Interviewer: The binder covers a largely hydrophobic patch of helix and neighbouring loops on an actinomycete response regulator, a protein with a CheY-like receiver domain and an HTH DNA-binding domain.

The target is: MSPARDSRTSPEPGTSPAQASEPADAALRVILVDDENLIRSALATMLSLEADLDVRGEAATVADGLCLAEAVQPDVAVLDLQLPDGDGLELAARIGEASPATRCLVLTSHARPGYLKRALAQGVLGFLPKTSSADQLARAVRSVAAGRRQGWI

The starting minibinder is: MSKTERILKNLHRIIDEALNILEHRLKNADDDDIERTERLLAMARRFKAVMEKAESEEEIKKLARAFYRFLARVRDGADEDDAEAAFEELRR

Structure prediction before any mutation:
Amino acid sequence: MSPARDSRTSPEPGTSPAQASEPADAALRVILVDDENLIRSALATMLSLEADLDVRGEAATVADGLCLAEAVQPDVAVLDLQLPDGDGLELAARIGEASPATRCLVLTSHARPGYLKRALAQGVLGFLPKTSSADQLARAVRSVAAGRRQGWI
Amino acid sequence: MSKTERILKNLHRIIDEALNILEHRLKNADDDDIERTERLLAMARRFKAVMEKAESEEEIKKLARAFYRFLARVRDGADEDDAEAAFEELRR
């Protein structure tokens, strides 16, 4: 007979996380890396309108984006393809090492065939134009967080 | 500060920054760019006026989405019809 009165489902003081029921804890944690400050800020603001998305930080370079991803351990990193100190696919690979649970979505103004091929080879799940609508971007973030491919991939 | 108030504050900052960039560009524009830059500046000013009157969360959401579309289209060299369409969706 298995122990039917089982209070051993980790009844320790941390097993009743009433304070962990905050909506922000249930939201997908997102970071943005893009060197165009104005449009990055507008994108962050627009994504923050979604109740299930929580933009946890922004960066403008590969180096700062990597530090941010390591500190935040986000669900999704939204990466610009062209950054001043490297490219977004390089950053995605490095995030995969520093934060293995993070899924990457790459945005670009102009897709080049070589970048699309690299994105597929590196396991980037989403590859979209920067001109995608707010709804398309929010849907892509949600799908990529769930491990689904989005956009030109 | 509420989430909605924070978003509105961010929009205010972003729209003001866009205005500053466009005003600076207009002062440095050659003849070929003056008319386009003036129209973009006029549009950004309309966004600012709408922002200053926004009261509801729905109005703020529409503003944020429309302004993002405006910035994305302007950066890609989209014509003024695309920018006007984004603004008109806001006003409905």
């Amino acid at each position: 007979m298995s122990p039917a009165r089982d209070s051993r489902t980790s009844p320790e003081p941390g097993t009743s996380p009433a304070q962990a029921s905050e909506p922000a804890d249930a939201a997908l944690r997102v970071i943005l890396v893009d060197d165009e400050n104005l449009i990055r800020s507008a994108l962050a603001t627009m994504l923050s309108l979604e109740a299930d998305l929580d933009v946890r930080g922004e960066a403008a370079t590969v180096a700062d984006g990597l530090c941010l991803a390591e500190a935040v351990q986000p669900d999704v990193a939204v990466l610009d393809l062209q950054l001043p100190d490297g490219d977004g696919l390089e950053l995605a690979a490095r995030i995969g090492e520093a934060s293995p649970a993070t899924r990457c979505l790459v945005l670009t103004s102009h897709a080049r065939p070589g970048y699309l091929k690299r994105a597929l080879a590196q396991g980037v799940l989403g590859f979209l134009p920067k001109t995608s609508s707010a709804d398309q971007l929010a849907r892509a973030v949600r799908s990529v967080a769930a491990g689904r491919r989005q956009g030109w991939i | 500060m509420s989430k909605t108030e924070r978003i509105l504050k961010n929009l205010h900052r972003i729209i003001d920054e866009a205005l500053n960039i466009l005003e600076h560009r207009l002062k440095n524009a050659d003849d070929d760019d003056i008319e386009r830059t003036e129209r973009l500046l006029a549009m950004a000013r309309r966004f600012k006026a709408v922002m200053e009157k926004a009261e509801s969360e729905e109005e703020i959401k529409k503003l944020a989405r429309a302004f993002y579309r405006f910035l994305a289209r302007v950066r890609d060299g989209a014509d003024e019809d695309d920018a006007e369409a984004a603004f008109e969706e806001l006003r409905r």

How do they meet?

Designer: The binder's first and third helices lie against the target's L38 to L49 stretch, with the third also reaching the loop around K130. All structures and outcomes here are computed, with no affinity measured.

Interviewer: The first candidate mutates the binder with L11H/K61I/R65Y. How does it fare?

Designer: It scores far below the start and has no reliable pose. Originally, L11 rests on the target's T45, K61 rests on L49, and R65 forms salt bridges with E50 and D135. Tyrosine cannot supply that charge, but any of the mutations could be responsible.

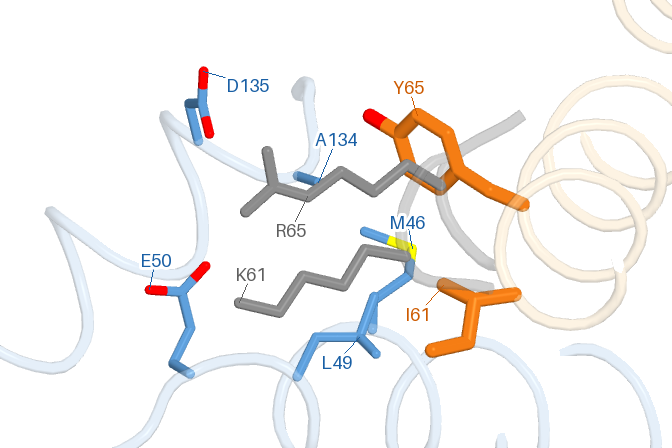
R65Y and K61I near target M46, L49, E50, A134 and D135, with old side chains gray, new ones orange and target residues blue. Only one of the repeated predictions is pictured each time, with dashes for its possible hydrogen bonds; only those that persist from model to model count as bonds in the text.

Interviewer: What about I14A?

Designer: Predicted binding is weaker. Isoleucine sits against the target's L38, S41 and A42, which alanine only grazes. The methyl group probably gives up packing without offering anything in return.

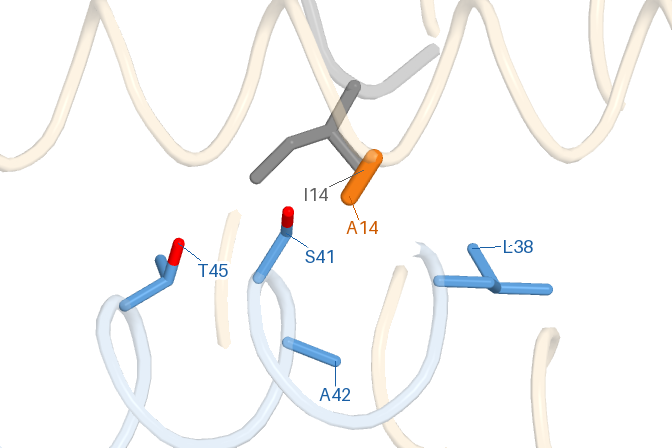
I14A beside target L38, S41, A42 and T45.

Interviewer: And L11N/A18V/I21Y, all in the first helix?

Designer: That is predicted to be very damaging, leaving no trustworthy placement. In the start, A18 and I21 just brush the target's L38, while L11 lies on T45. Both candidates with a polar residue at 11 fare badly, though neither isolates it.

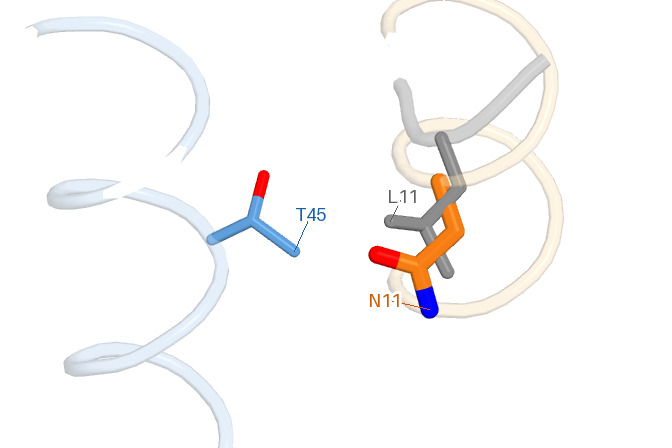
L11N beside target T45.

Interviewer: How does E17M/A18W/I21P compare?

Designer: It scores below the start. M17 keeps glutamate's contact with the target's L38 and adds N37, W18 leans on L38, and P21 makes no lasting contact. The added packing doesn't explain the decline, though proline may disturb the helix.

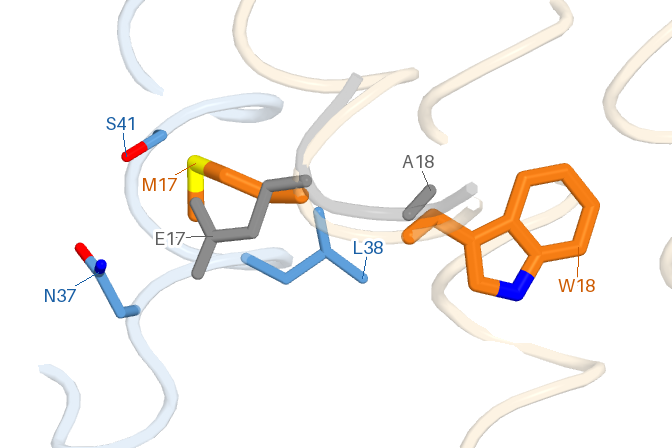
E17M and A18W near target N37, L38 and S41.

Interviewer: What does I14D do?

Designer: Predicted binding is stronger, and this becomes the running best. Aspartate keeps the contact with the target's L38 and hydrogen-bonds to S41, where isoleucine only packed. The binder's R13 also bonds to S41, while F67 gains contact with A42, and A72 with T131. A polar partner for the serine hydroxyl plausibly repays the lost bulk, as alanine could not.

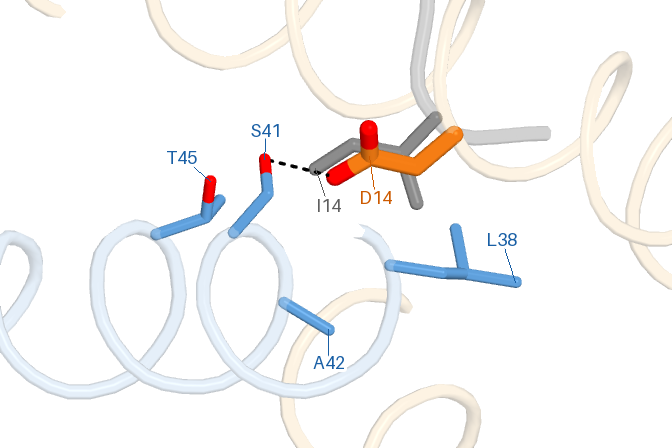
I14D beside target L38, S41, A42 and T45.

Interviewer: On that background, what about D14S/K61E?

Designer: It scores far below the running best, with no dependable pose. Serine may be too short to replace D14 against the target's L38 and S41. K61 here forms a salt bridge with the target's E50, which glutamate would tend to repel. The two effects can't be separated.

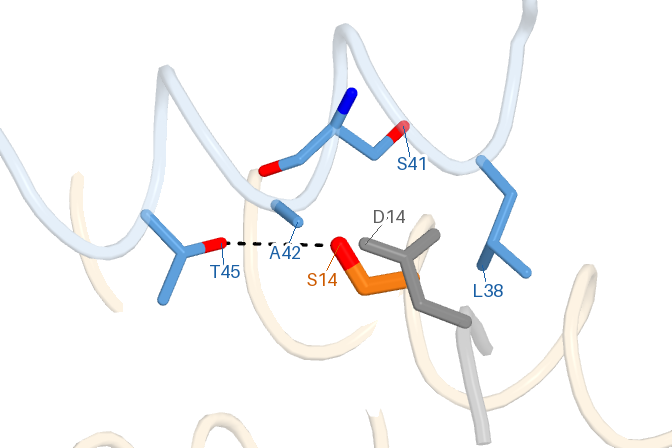
D14S beside target L38, S41, A42 and T45.

Interviewer: And A78E, in a binder loop?

Designer: It is predicted to be tolerated, with about the same result, and isn't kept. Alanine has no persistent target contact and glutamate merely skims T131, so the position seems peripheral.

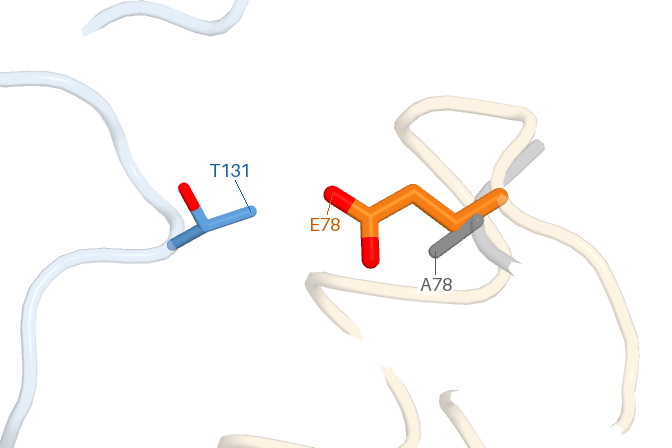
A78E near target T131.

Interviewer: How does R65H fare?

Designer: Predicted binding weakens. Histidine retains arginine's packing on the target's M46 and A134 but loses the salt bridges to E50 and D135. Being shorter and mostly neutral, it is probably a poorer partner for those acids.

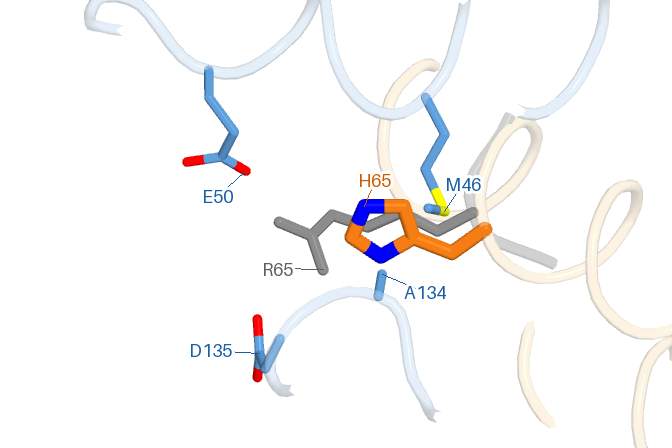
R65H among target M46, E50, A134 and D135.

Interviewer: What happens with K3T/A64F/A72D?

Designer: The candidate scores far below the running best, and its placement is uncertain. Beforehand, K3 bonds to the backbone of the target's S48, A64 lightly touches T45, M46 and L49, and A72 rests on T131. Lost reach, a crowding ring or a partly buried charge could each contribute.

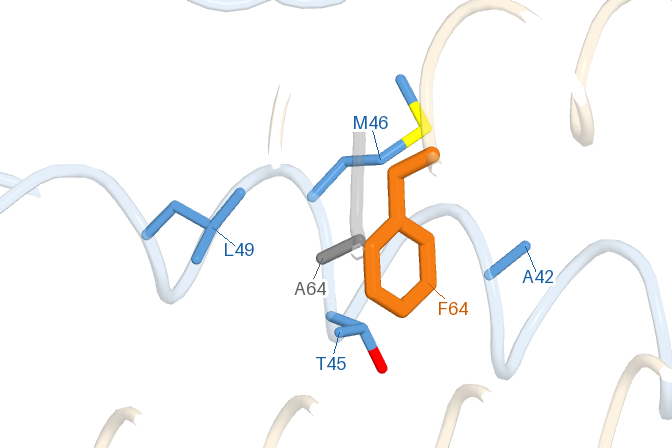
A64F facing target A42, T45, M46 and L49.

Interviewer: And I7V/D81E?

Designer: The pair is predicted to be advantageous, and both mutations join the running best. Valine lies on the target's T45 and L49 just as isoleucine does, and neither acid at binder position 81 holds a target contact. The contacts don't explain the gain.

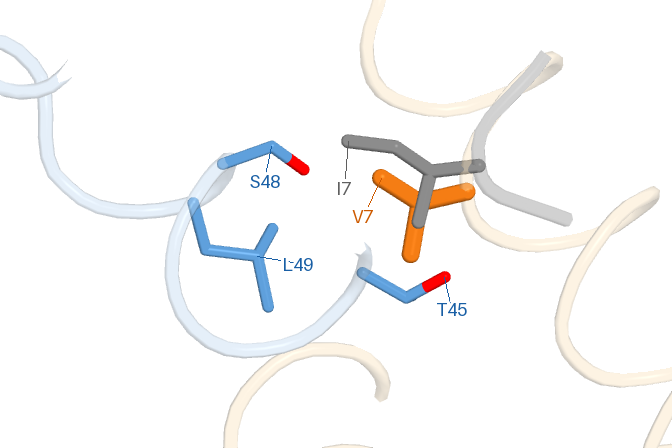
I7V beside target T45, S48 and L49.

Interviewer: What about E17T/K61R?

Designer: Predicted binding is essentially unchanged, so the running best stands. Threonine preserves the contact with the target's L38. Arginine keeps lysine's packing on L49 and salt bridge to E50, and adds a hydrogen bond to the L49 backbone, with no evident net benefit.

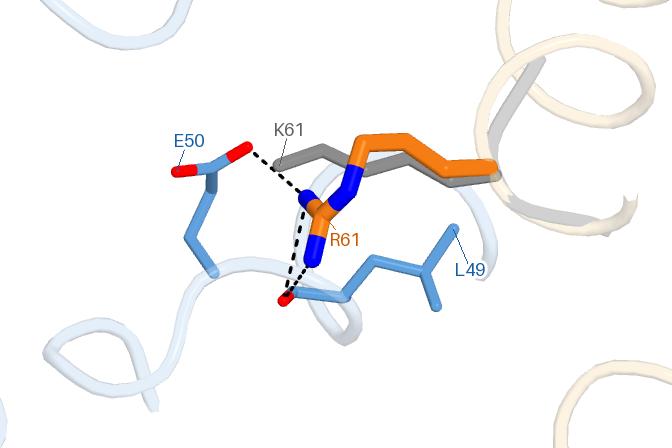
K61R beside target L49 and E50.

Interviewer: R75E reverses a charge. What follows?

Designer: It scores above the running best and is carried forward. Arginine has a salt bridge to the target's E36 and a hydrogen bond to S109, but sits close to the positive K130. Glutamate gives up those contacts and pairs with K130. Turning that repulsion into attraction likely outweighs the losses.

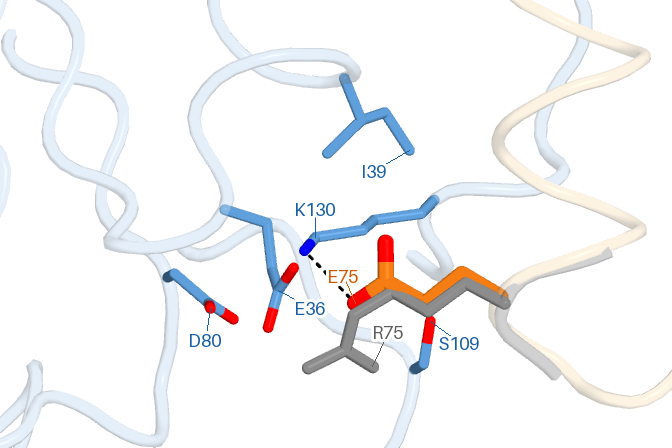
R75E among target E36, I39, D80, S109 and K130.

Interviewer: How about D14R/A64L/Y68F?

Designer: Predicted binding is much weaker. R14 still bonds to the target's S41 and gains a salt bridge with E58, but leaves L38 and approaches the like-charged R40. L64 presses on A42, T45 and M46, more contact than alanine makes. F68 keeps most of tyrosine's hydrophobic contacts but loses I39 and, lacking the hydroxyl, the bond to the K130 backbone. No single mutation can be blamed.

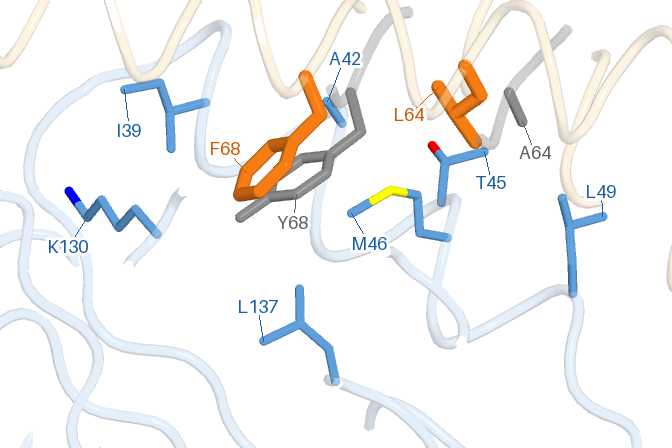
Y68F and A64L among target I39, A42, T45, M46, L49, K130 and L137.

Interviewer: And K61A/F67M?

Designer: That is predicted to be damaging. Alanine still touches the target's L49, as lysine does, but methionine loses phenylalanine's contact with A42. The binder's Y68 and L71 also slip off I39, suggesting that the third helix sits less snugly.

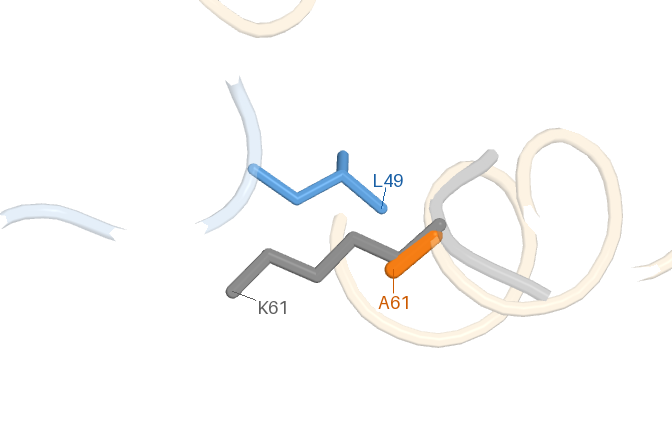
K61A beside target L49.

Interviewer: What does K61A/A64V/D76A give?

Designer: It scores above the running best, and all three mutations are kept. A61 stays on the target's L49, V64 packs against T45, M46 and L49 where alanine hardly reached, and A76 loosens aspartate's contact with T131. The binder's K3 and D14 gain bonds to the target backbone, while R65 loses its E50 salt bridge and F67 leaves A42. Valine may fill the space neatly, but its contribution isn't isolated. K61A evidently can appear in a gain as well as a decline.

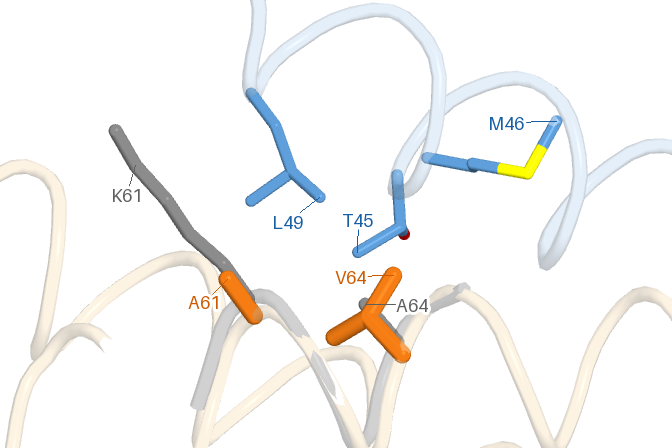
A64V and K61A facing target T45, M46 and L49.

Interviewer: Which design is best overall?

Designer: That last one, carrying I7V/I14D/K61A/A64V/R75E/D76A/D81E. It scores far above the start, with a confidently predicted interface.

Its sequence is: MSKTERVLKNLHRDIDEALNILEHRLKNADDDDIERTERLLAMARRFKAVMEKAESEEEIAKLVRAFYRFLARVEAGADEEDAEAAFEELRR

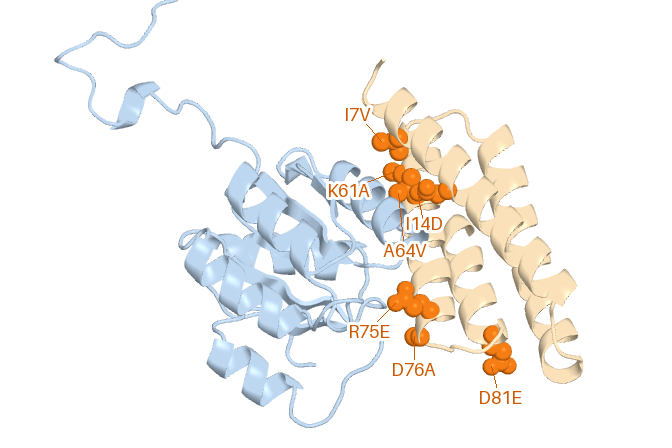
The final complex, with the target pale blue, the binder pale orange and side chains that differ from the start as orange spheres.

Interviewer: So what does this target want from a binder?

Designer: The predictions favor a hydrophobic centre with well-matched polar edges. The binder's Y68 lies against the target's I39, A42, L43, M46 and L137 and bonds to the K130 backbone. Around it, L71 covers L38 and I39, A72 meets K130 and T131, and V7, A61 and V64 gather on L49, with K3 bonding to the backbone nearby.

Single mutations give the clearest preferences: aspartate at binder position 14 for the target's S41, glutamate at 75 for K130, and arginine over histidine at 65, although that arginine ends up mainly packing on M46, L49 and A134.

The predictions argue against alanine at 14 and a positive charge facing K130. More tentatively, since these come only in combinations, they disfavor polar residues at 11, proline in the first helix, large side chains at 64, acids at 61 or 72, and removing the hydroxyl of Y68.